Edits to an antibody Fv against a YcgL domain-containing protein

The target was the bacterial YcgL domain-containing protein IMCC3088_283: MLTQIYASDRKPGYYLYVPKDANLQDLPEALIKPLGALRKSLLLMITPAQKLANADPVKVLESLTERGFYLQLPPKDDPLEALYS

The starting Fv, numbered sequentially along each chain, was: VH: DVQLQESGPSLVKPSQTLSLTCSVTGDSITSGSWSWIRKFPGNRLEYMGYVLFTGSTNYNPSLKSRISITRDTSKNQYYLDLNSVTTEDTATYYCANLRMGYWGQGTLVTVSA VL: DIVLTQSPATLSVTPGNSVSLSCRASQSVIGYLHWYQQKSHESPRLLIKAFGQRASGIPSRFSGSGSGTDFTLSINSVETEDFGMYFCQQDESDPYTFGGGTKLEIK

Co-folded model of the target and the binder:
């Protein structure tokens, strides 16, 4: 599934996955409002075999299909590893 | 219209395997997550496990290795096997897609000598 | 396992009054909490989906609120058809779990 990933400025390390053509205004306010401003981060074709750093791609696809979104939280033990590369 | 229907025996002897079928119409089990839930006497609900659209399963640890959930995508059916049953397994068994709110009618299974 | 504690166990109400049912999680489920109604001899009926979304065909007198560990189902102007059992359910973490239920009964 072609998936647009958004980063939350208010909650660093939180990412919102939606189908590419999703209208964010159709998502629940209780999901969106705490995230504040969202900026496009990555556009990715997700398949069951797609490796994701902090998510199971099968669970992501199931959530996108049945809920219309997937919310990724930061891992507790990985705050700054991206800065070391 | 999505419909789920449980089928199987209503009486099972202790130590045997309880086997149930969920027949799904109006949606494909190759999309989403498909679960088994049971309701004990006294209105306590227990999540038993699910099978995902890929065939991957997840089981409640309380059932340990007694549970198996399988599927036949060509029949659009998925199955519950619960091994080594006791009278404590007497319950109404439901098949469901919990996220979409689709539930079967439920089938009462009594475990008795 | 995430334990969902529902309170009160029984709630008696006169039709036309409003009520709130509580569900408290032992750890955060973020917003991944659902509410079901189950009447005698019926299958559970989904009322509220994750993040407080009312399910299709559910009357607007039902609403869900809360996040993290504390969640509320509100029923404005209870109707006679609303009496029965109410369960919360989380699907944030495996295994998925249900609350013990609240019985809504006529006063």
């Amino acid at each position: 599934m072609l998936t647009q990933i958004y980063a939350s400025d208010r909650k660093p390390g939180y990412y919102l996955y939606v189908p590419k053509d999703a209208n964010l205004q159709d998502l629940p306010e209780a999901l969106i409002k705490p995230l504040g401003a969202l900026r496009k981060s990555l556009l990715l074709m997700i398949t069951p075999a797609q490796k994701l750093a902090n998510a199971d791609p099968v669970k992501v696809l199931e959530s996108l299909t049945e809920r219309g979104f997937y919310l990724q939280l930061p891992p507790k033990d990985d705050p700054l590893e991206a800065l070391y590369s | 219209d999505v419909q789920l229907q449980e089928s199987g025996p209503s009486l099972v002897k202790p130590s045997q395997t309880l086997s149930l079928t969920c027949s799904v119409t109006g949606d494909s089990i190759t999309s989403g997550s498909w679960s088994w839930i049971r309701k004990f006497p006294g209105n306590r609900l227990e999540y038993m496990g699910y099978v995902l659209f890929t065939g991957s399963t997840n089981y409640n640890p309380s059932l340990k290795s007694r549970i198996s959930i399988t599927r036949d995508t060509s029949k659009n059916q998925y199955y519950l096997d619960l091994n080594s049953v006791t009278t404590e397994d007497t319950a109404t068994y439901y098949c469901a897609n919990l996220r979409m709110g689709y539930w079967g009618q439920g089938t009462l299974v009594t475990v008795s000598a | 396992d995430i334990v969902l504690t529902q309170s009160p166990a029984t709630l008696s109400v006169t039709p036309g009054n409003s009520v709130s049912l509580s569900c408290r999680a032992s750890q955060s489920v973020i917003g991944y909490l659902h509410w079901y109604q189950q009447k005698s001899h019926e299958s559970p009926r989904l009322l509220i989906k994750a993040f407080g979304q009312r399910a299709s065909g559910i009357p607007s007198r039902f609403s869900g609120s809360g996040s993290g560990t504390d969640f509320t189902l509100s029923i404005n102007s209870v109707e006679t058809e609303d009496f029965g059992m109410y369960f919360c359910q989380q699907d944030e973490s495996d295994p998925y779990t249900f609350g013990g239920g609240t019985k809504l009964e006529i006063k």

All structures and binding effects are computed predictions, not measurements, and may be mistaken.

The first candidate combined heavy F53→M, heavy R99→D and light D94→A. F53 had rested against target V58, L61 and E62, while R99 and D94 had formed salt bridges with target E62 and K59, respectively. The edits were predicted to destabilize the complex severely, and no reliable pose emerged. Removing two charge pairs and placing an acid near E62 may explain this.

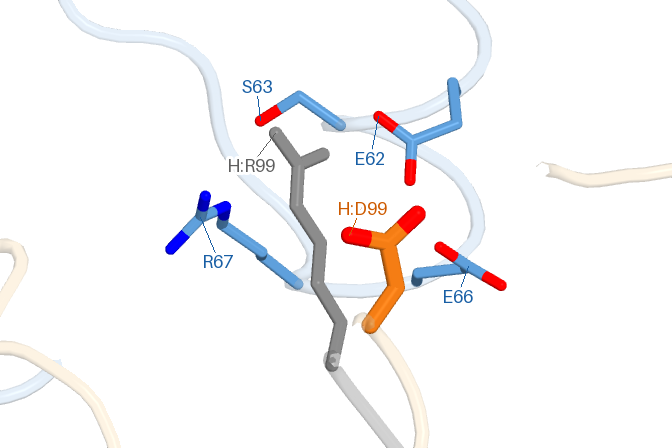
Heavy R99→D overlaid on the baseline pose near target E62, E66 and R67, with the old side chain gray, the new one orange and target residues blue. Throughout, dashed lines are the polar contacts of just the one model drawn; only those that persist from model to model count as bonds in the text.

The second candidate carried heavy R99→H, at the partner of target E62, and light F51→Y, whose original ring lay against target P28, A30, L31 and F69. Predicted binding was reduced. Y51 kept those contacts and H99 hydrogen-bonded to target E66, but the pose shifted and heavy Y50 lost its hydrogen bond to target K59. Mostly uncharged histidine probably could not replace the salt bridge.

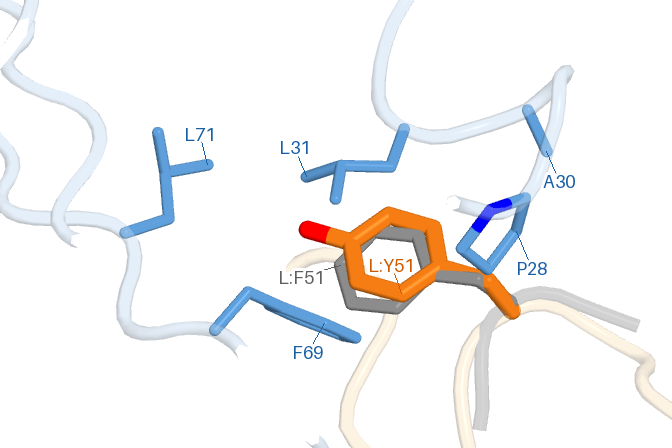
Light F51→Y beside target P28, A30, L31 and F69.

Next came heavy G32→E in CDR-H1, where glycine had grazed target E62 and E66, and heavy F53→L in CDR-H2, beside target V58 and L61. The result was a large predicted loss, without a dependable pose. The added glutamate may have been repelled by the two target acids.

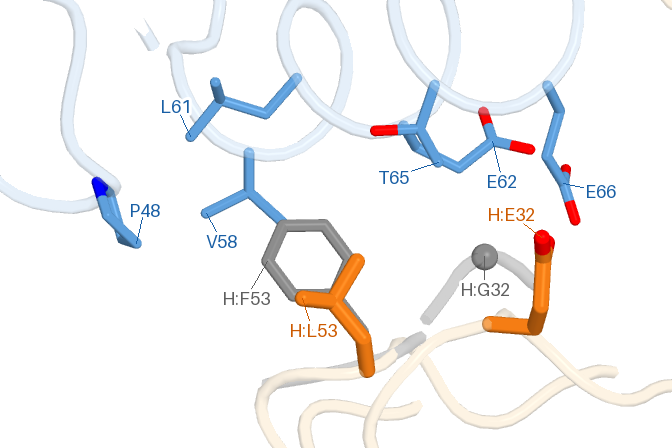
Heavy F53→L and G32→E overlaid on the baseline pose near target V58, L61, E62 and E66.

Heavy Y50→F removed the hydroxyl bonded to target K59, and the accompanying heavy R99→K changed the cation paired with target E62. This candidate was predicted to weaken binding. K99 kept the salt bridge and F50 met target V58 and E62, but heavy N97 lost its bond to target E66, and heavy F53 left L61 and E62. The new packing apparently did not repay these losses.

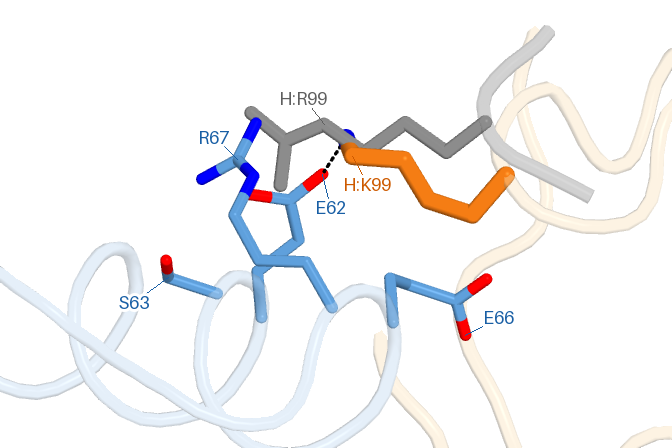
Heavy R99→K near target E62, E66 and R67.

The fifth candidate joined heavy F53→H and R99→H, both at residues touching target E62, with light Y32→M, whose ring had leaned on target R67. The combination was predicted to be very harmful and gave no trustworthy pose. Losing two large rings and a positive charge together may have removed too much support.

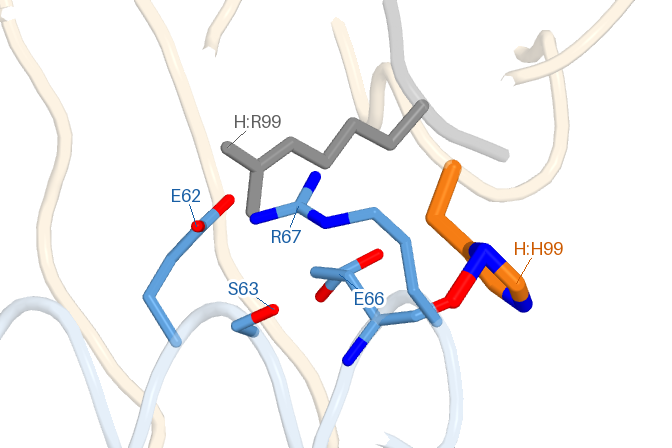
Heavy R99→H near target E62, E66 and R67.

Heavy F53→S took away the ring on target V58, L61 and E62, while light Q53→A shortened a side chain touching target P28. The pair was predicted to strengthen binding and became the baseline. S53 and the heavy G32 backbone hydrogen-bonded to E62, heavy R99 switched its salt bridge from E62 to target E66, and A53 still touched P28. The new bonds may have offset the missing ring, although neither edit was tested alone.

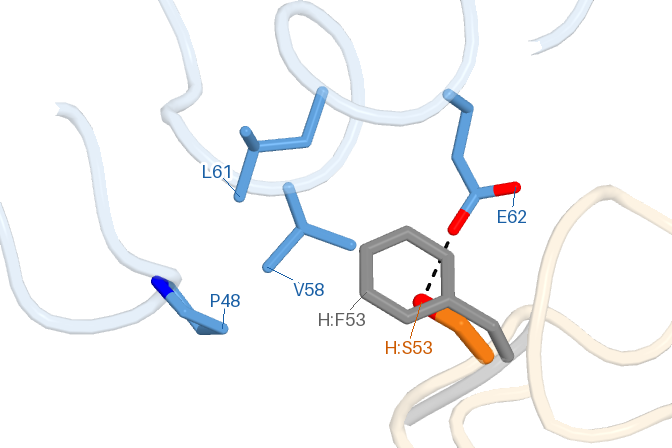
Heavy F53→S near target V58, L61 and E62.

The seventh candidate contained heavy L52→Y, which had touched target V58 and E62, heavy R99→N, at the bridge to target E66, and light F51→R, on the patch around target L31. Predicted binding was greatly reduced, with no credible pose. Plausible causes were the lost charge pair and a charge placed against nonpolar residues.

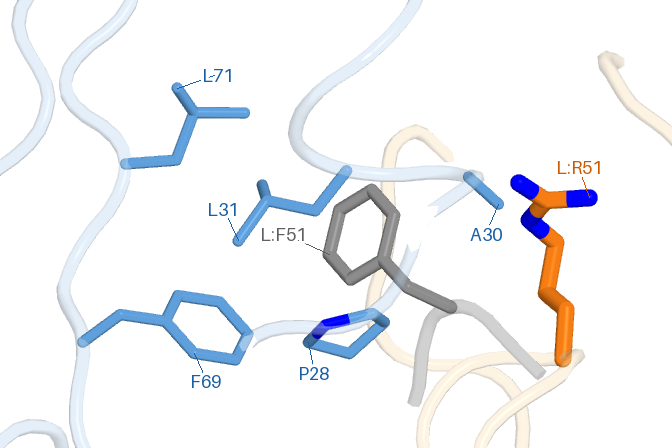
Light F51→R overlaid on the baseline pose near target P28, A30, L31 and F69.

Heavy M100→H replaced a CDR-H3 residue lying against target E66, and light F51→L replaced the ring on target P28, A30, L31 and F69. A large predicted loss followed, and the pose was uncertain. Leucine may have covered the patch less well, but the histidine could equally have been responsible.

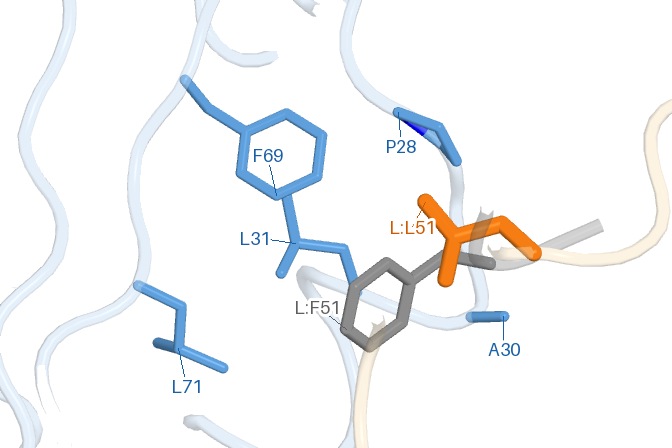
Light F51→L beside target P28, A30, L31 and F69.

The ninth candidate made the edits heavy N97→H, R99→W and M100→D, whose original residues met target E66 through a hydrogen bond, a salt bridge and packing, respectively. It was predicted to destabilize the complex greatly and yielded no reliable pose. Removing a cation and adding an acid probably made CDR-H3 a poor match for that glutamate.

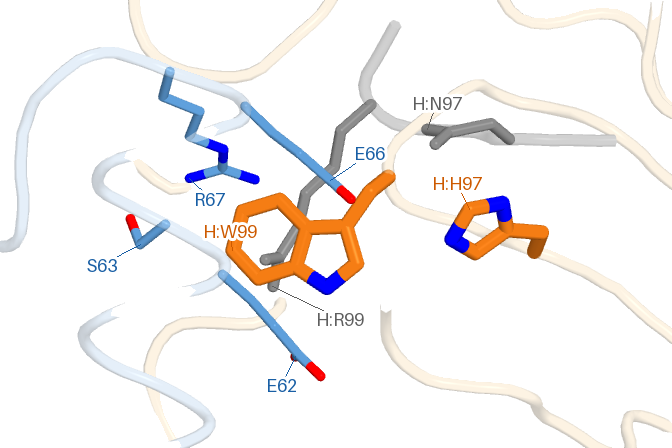
Heavy R99→W and N97→H near target E62, E66 and R67.

Heavy S33→L, at a residue whose backbone bonded to target E62 and E66, was paired with light F51→Y on the patch around target L31. These edits were predicted to weaken binding sharply. Y51 again preserved the ring's contacts, but L33 bonded only to E66, and heavy L52 lost target V58. Leucine may have crowded the site, though these modest changes did not fully explain the drop.

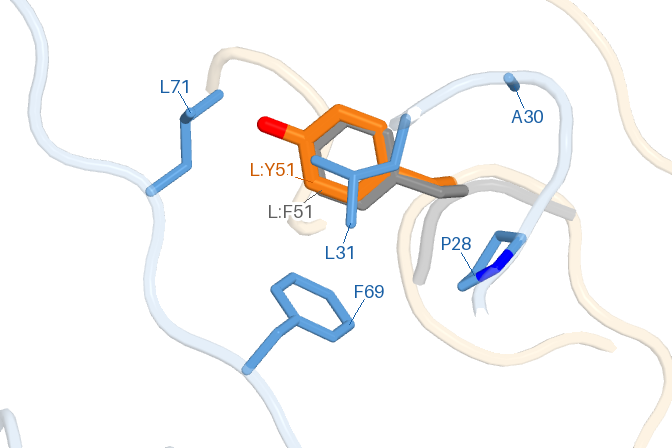
Light F51→Y against target P28, A30, L31 and F69.

The eleventh candidate combined heavy S31→D, which had only brushed target E62 and T65, with light D91→E, which lengthened the acid paired with target R67. Predicted binding was much reduced, and no pose could be trusted. Repulsion from E62 or a misplaced carboxylate at R67 could have contributed.

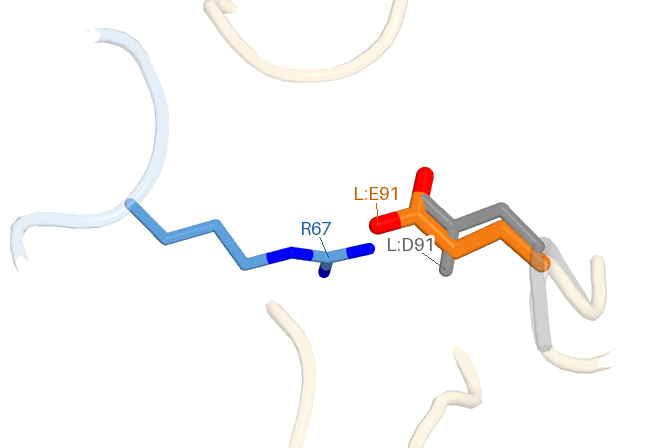
Light D91→E overlaid on the baseline pose beside target R67.

Heavy G32→R, light F51→V and light D91→Q followed, altering a backbone bond partner of target E62, the ring on the nonpolar patch and the acid at target R67, respectively. The set was predicted to be highly harmful, leaving the pose unresolved. Valine offers less surface and glutamine no charge, while arginine may not have fitted the glycine's space.

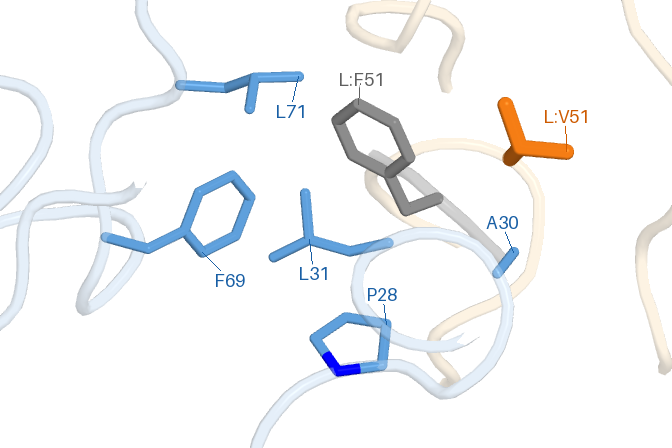
Light F51→V overlaid on the baseline pose near target P28, A30, L31 and F69.

The thirteenth candidate paired heavy S31→T, at the fringe near target E62 and T65, with light F51→R, beside target L31 and F69. It produced a large predicted loss and no dependable pose. Because the threonine edit was conservative and peripheral, trading the ring for a charge was the likelier cause.

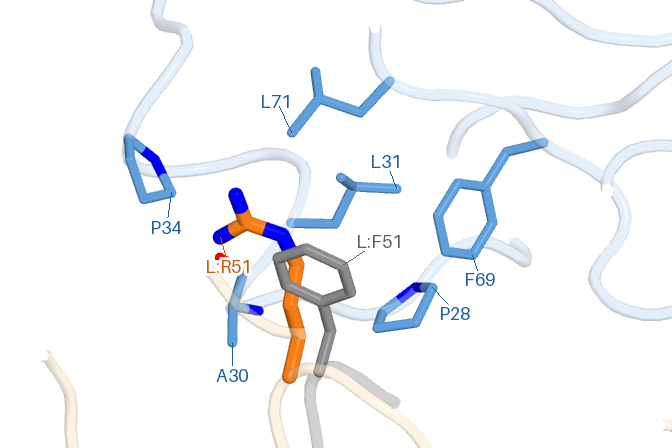
Light F51→R overlaid on the baseline pose near target P28, L31, P34 and F69.

Heavy S31→R changed that fringe residue again, heavy S53→F restored the ring in place of a hydrogen bond to target E62, and light D94→E lengthened the acid paired with target K59. Together they were predicted to stabilize the complex, and this candidate became the baseline. F53 regained target V58, L61 and E62, heavy R99 bridged to E62 again, and E94 held K59, although heavy L52 and T54 each lost a contact. R31 only skimmed target T65, but its charge may have suited the acidic helix nearby. No single edit could be credited.

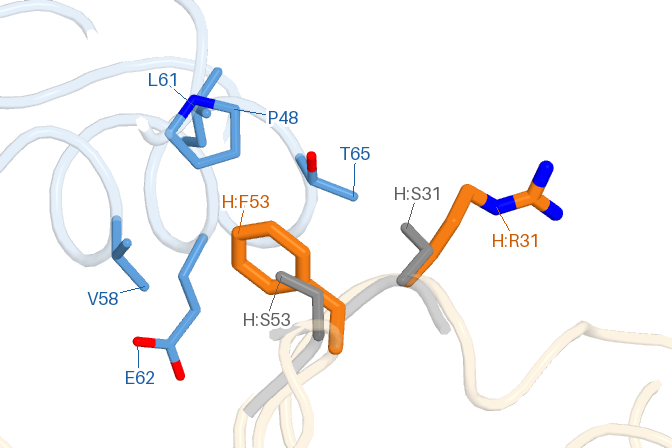
Heavy S53→F and S31→R near target V58, L61, E62 and T65.

The fifteenth candidate carried heavy S33→E, where serine touched target E62 and bonded to E66 through its backbone, and heavy T54→W, beside target V58. It was predicted to weaken binding greatly. W54 still touched V58, but E33 sat close to E62, and heavy F53 lost L61 and E62. Charge repulsion and added bulk were plausible causes.

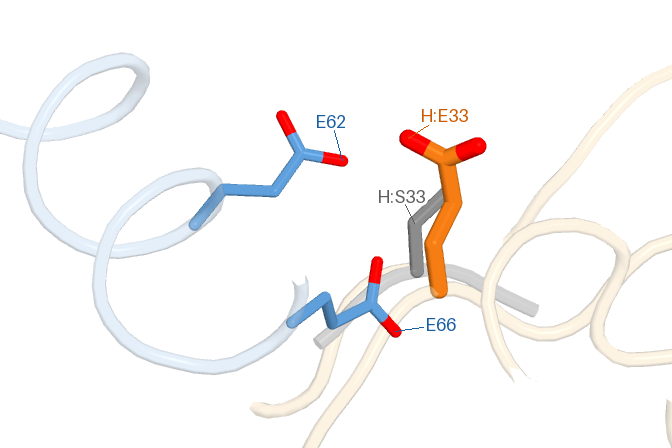
Heavy S33→E beside target E62 and E66.

The best design was the fourteenth candidate, which differed from the start by heavy S31→R, light Q53→A and light D94→E, with a large predicted gain overall and a confidently modelled interface. Its sequence was: VH: DVQLQESGPSLVKPSQTLSLTCSVTGDSITRGSWSWIRKFPGNRLEYMGYVLFTGSTNYNPSLKSRISITRDTSKNQYYLDLNSVTTEDTATYYCANLRMGYWGQGTLVTVSA VL: DIVLTQSPATLSVTPGNSVSLSCRASQSVIGYLHWYQQKSHESPRLLIKAFGARASGIPSRFSGSGSGTDFTLSINSVETEDFGMYFCQQDESEPYTFGGGTKLEIK

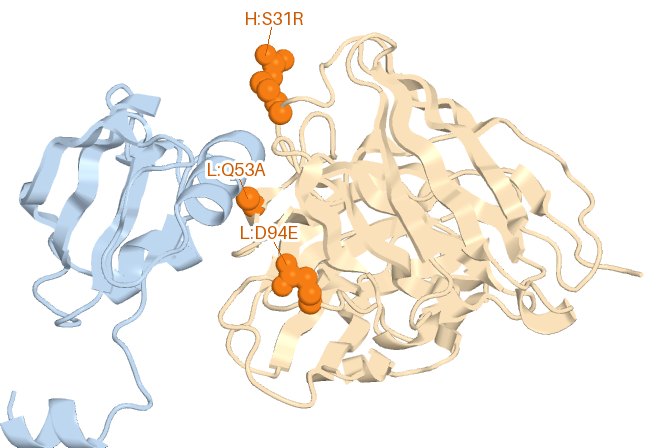
The final complex, with the target pale blue, the binder pale orange and side chains differing from the start as orange spheres.

The predictions favored charge matching along the target's K59 to R67 stretch: arginine at heavy 99 for E62 or E66, aspartate at light 91 for R67 and an acid at light 94 for K59. Heavy Y50 and N97 supplied hydrogen bonds, supported by packing from heavy M100 and light Y32. Phenylalanine at light 51 was favored for the P28, A30, L31 and F69 patch, and alanine sufficed at light 53. Heavy 53 accommodated either phenylalanine for packing or serine for hydrogen bonding. The predictions disfavored acids near target E62 and E66, larger residues at heavy 32 and 33, and replacement of heavy R99 or light F51, although every such edit was tested alongside others.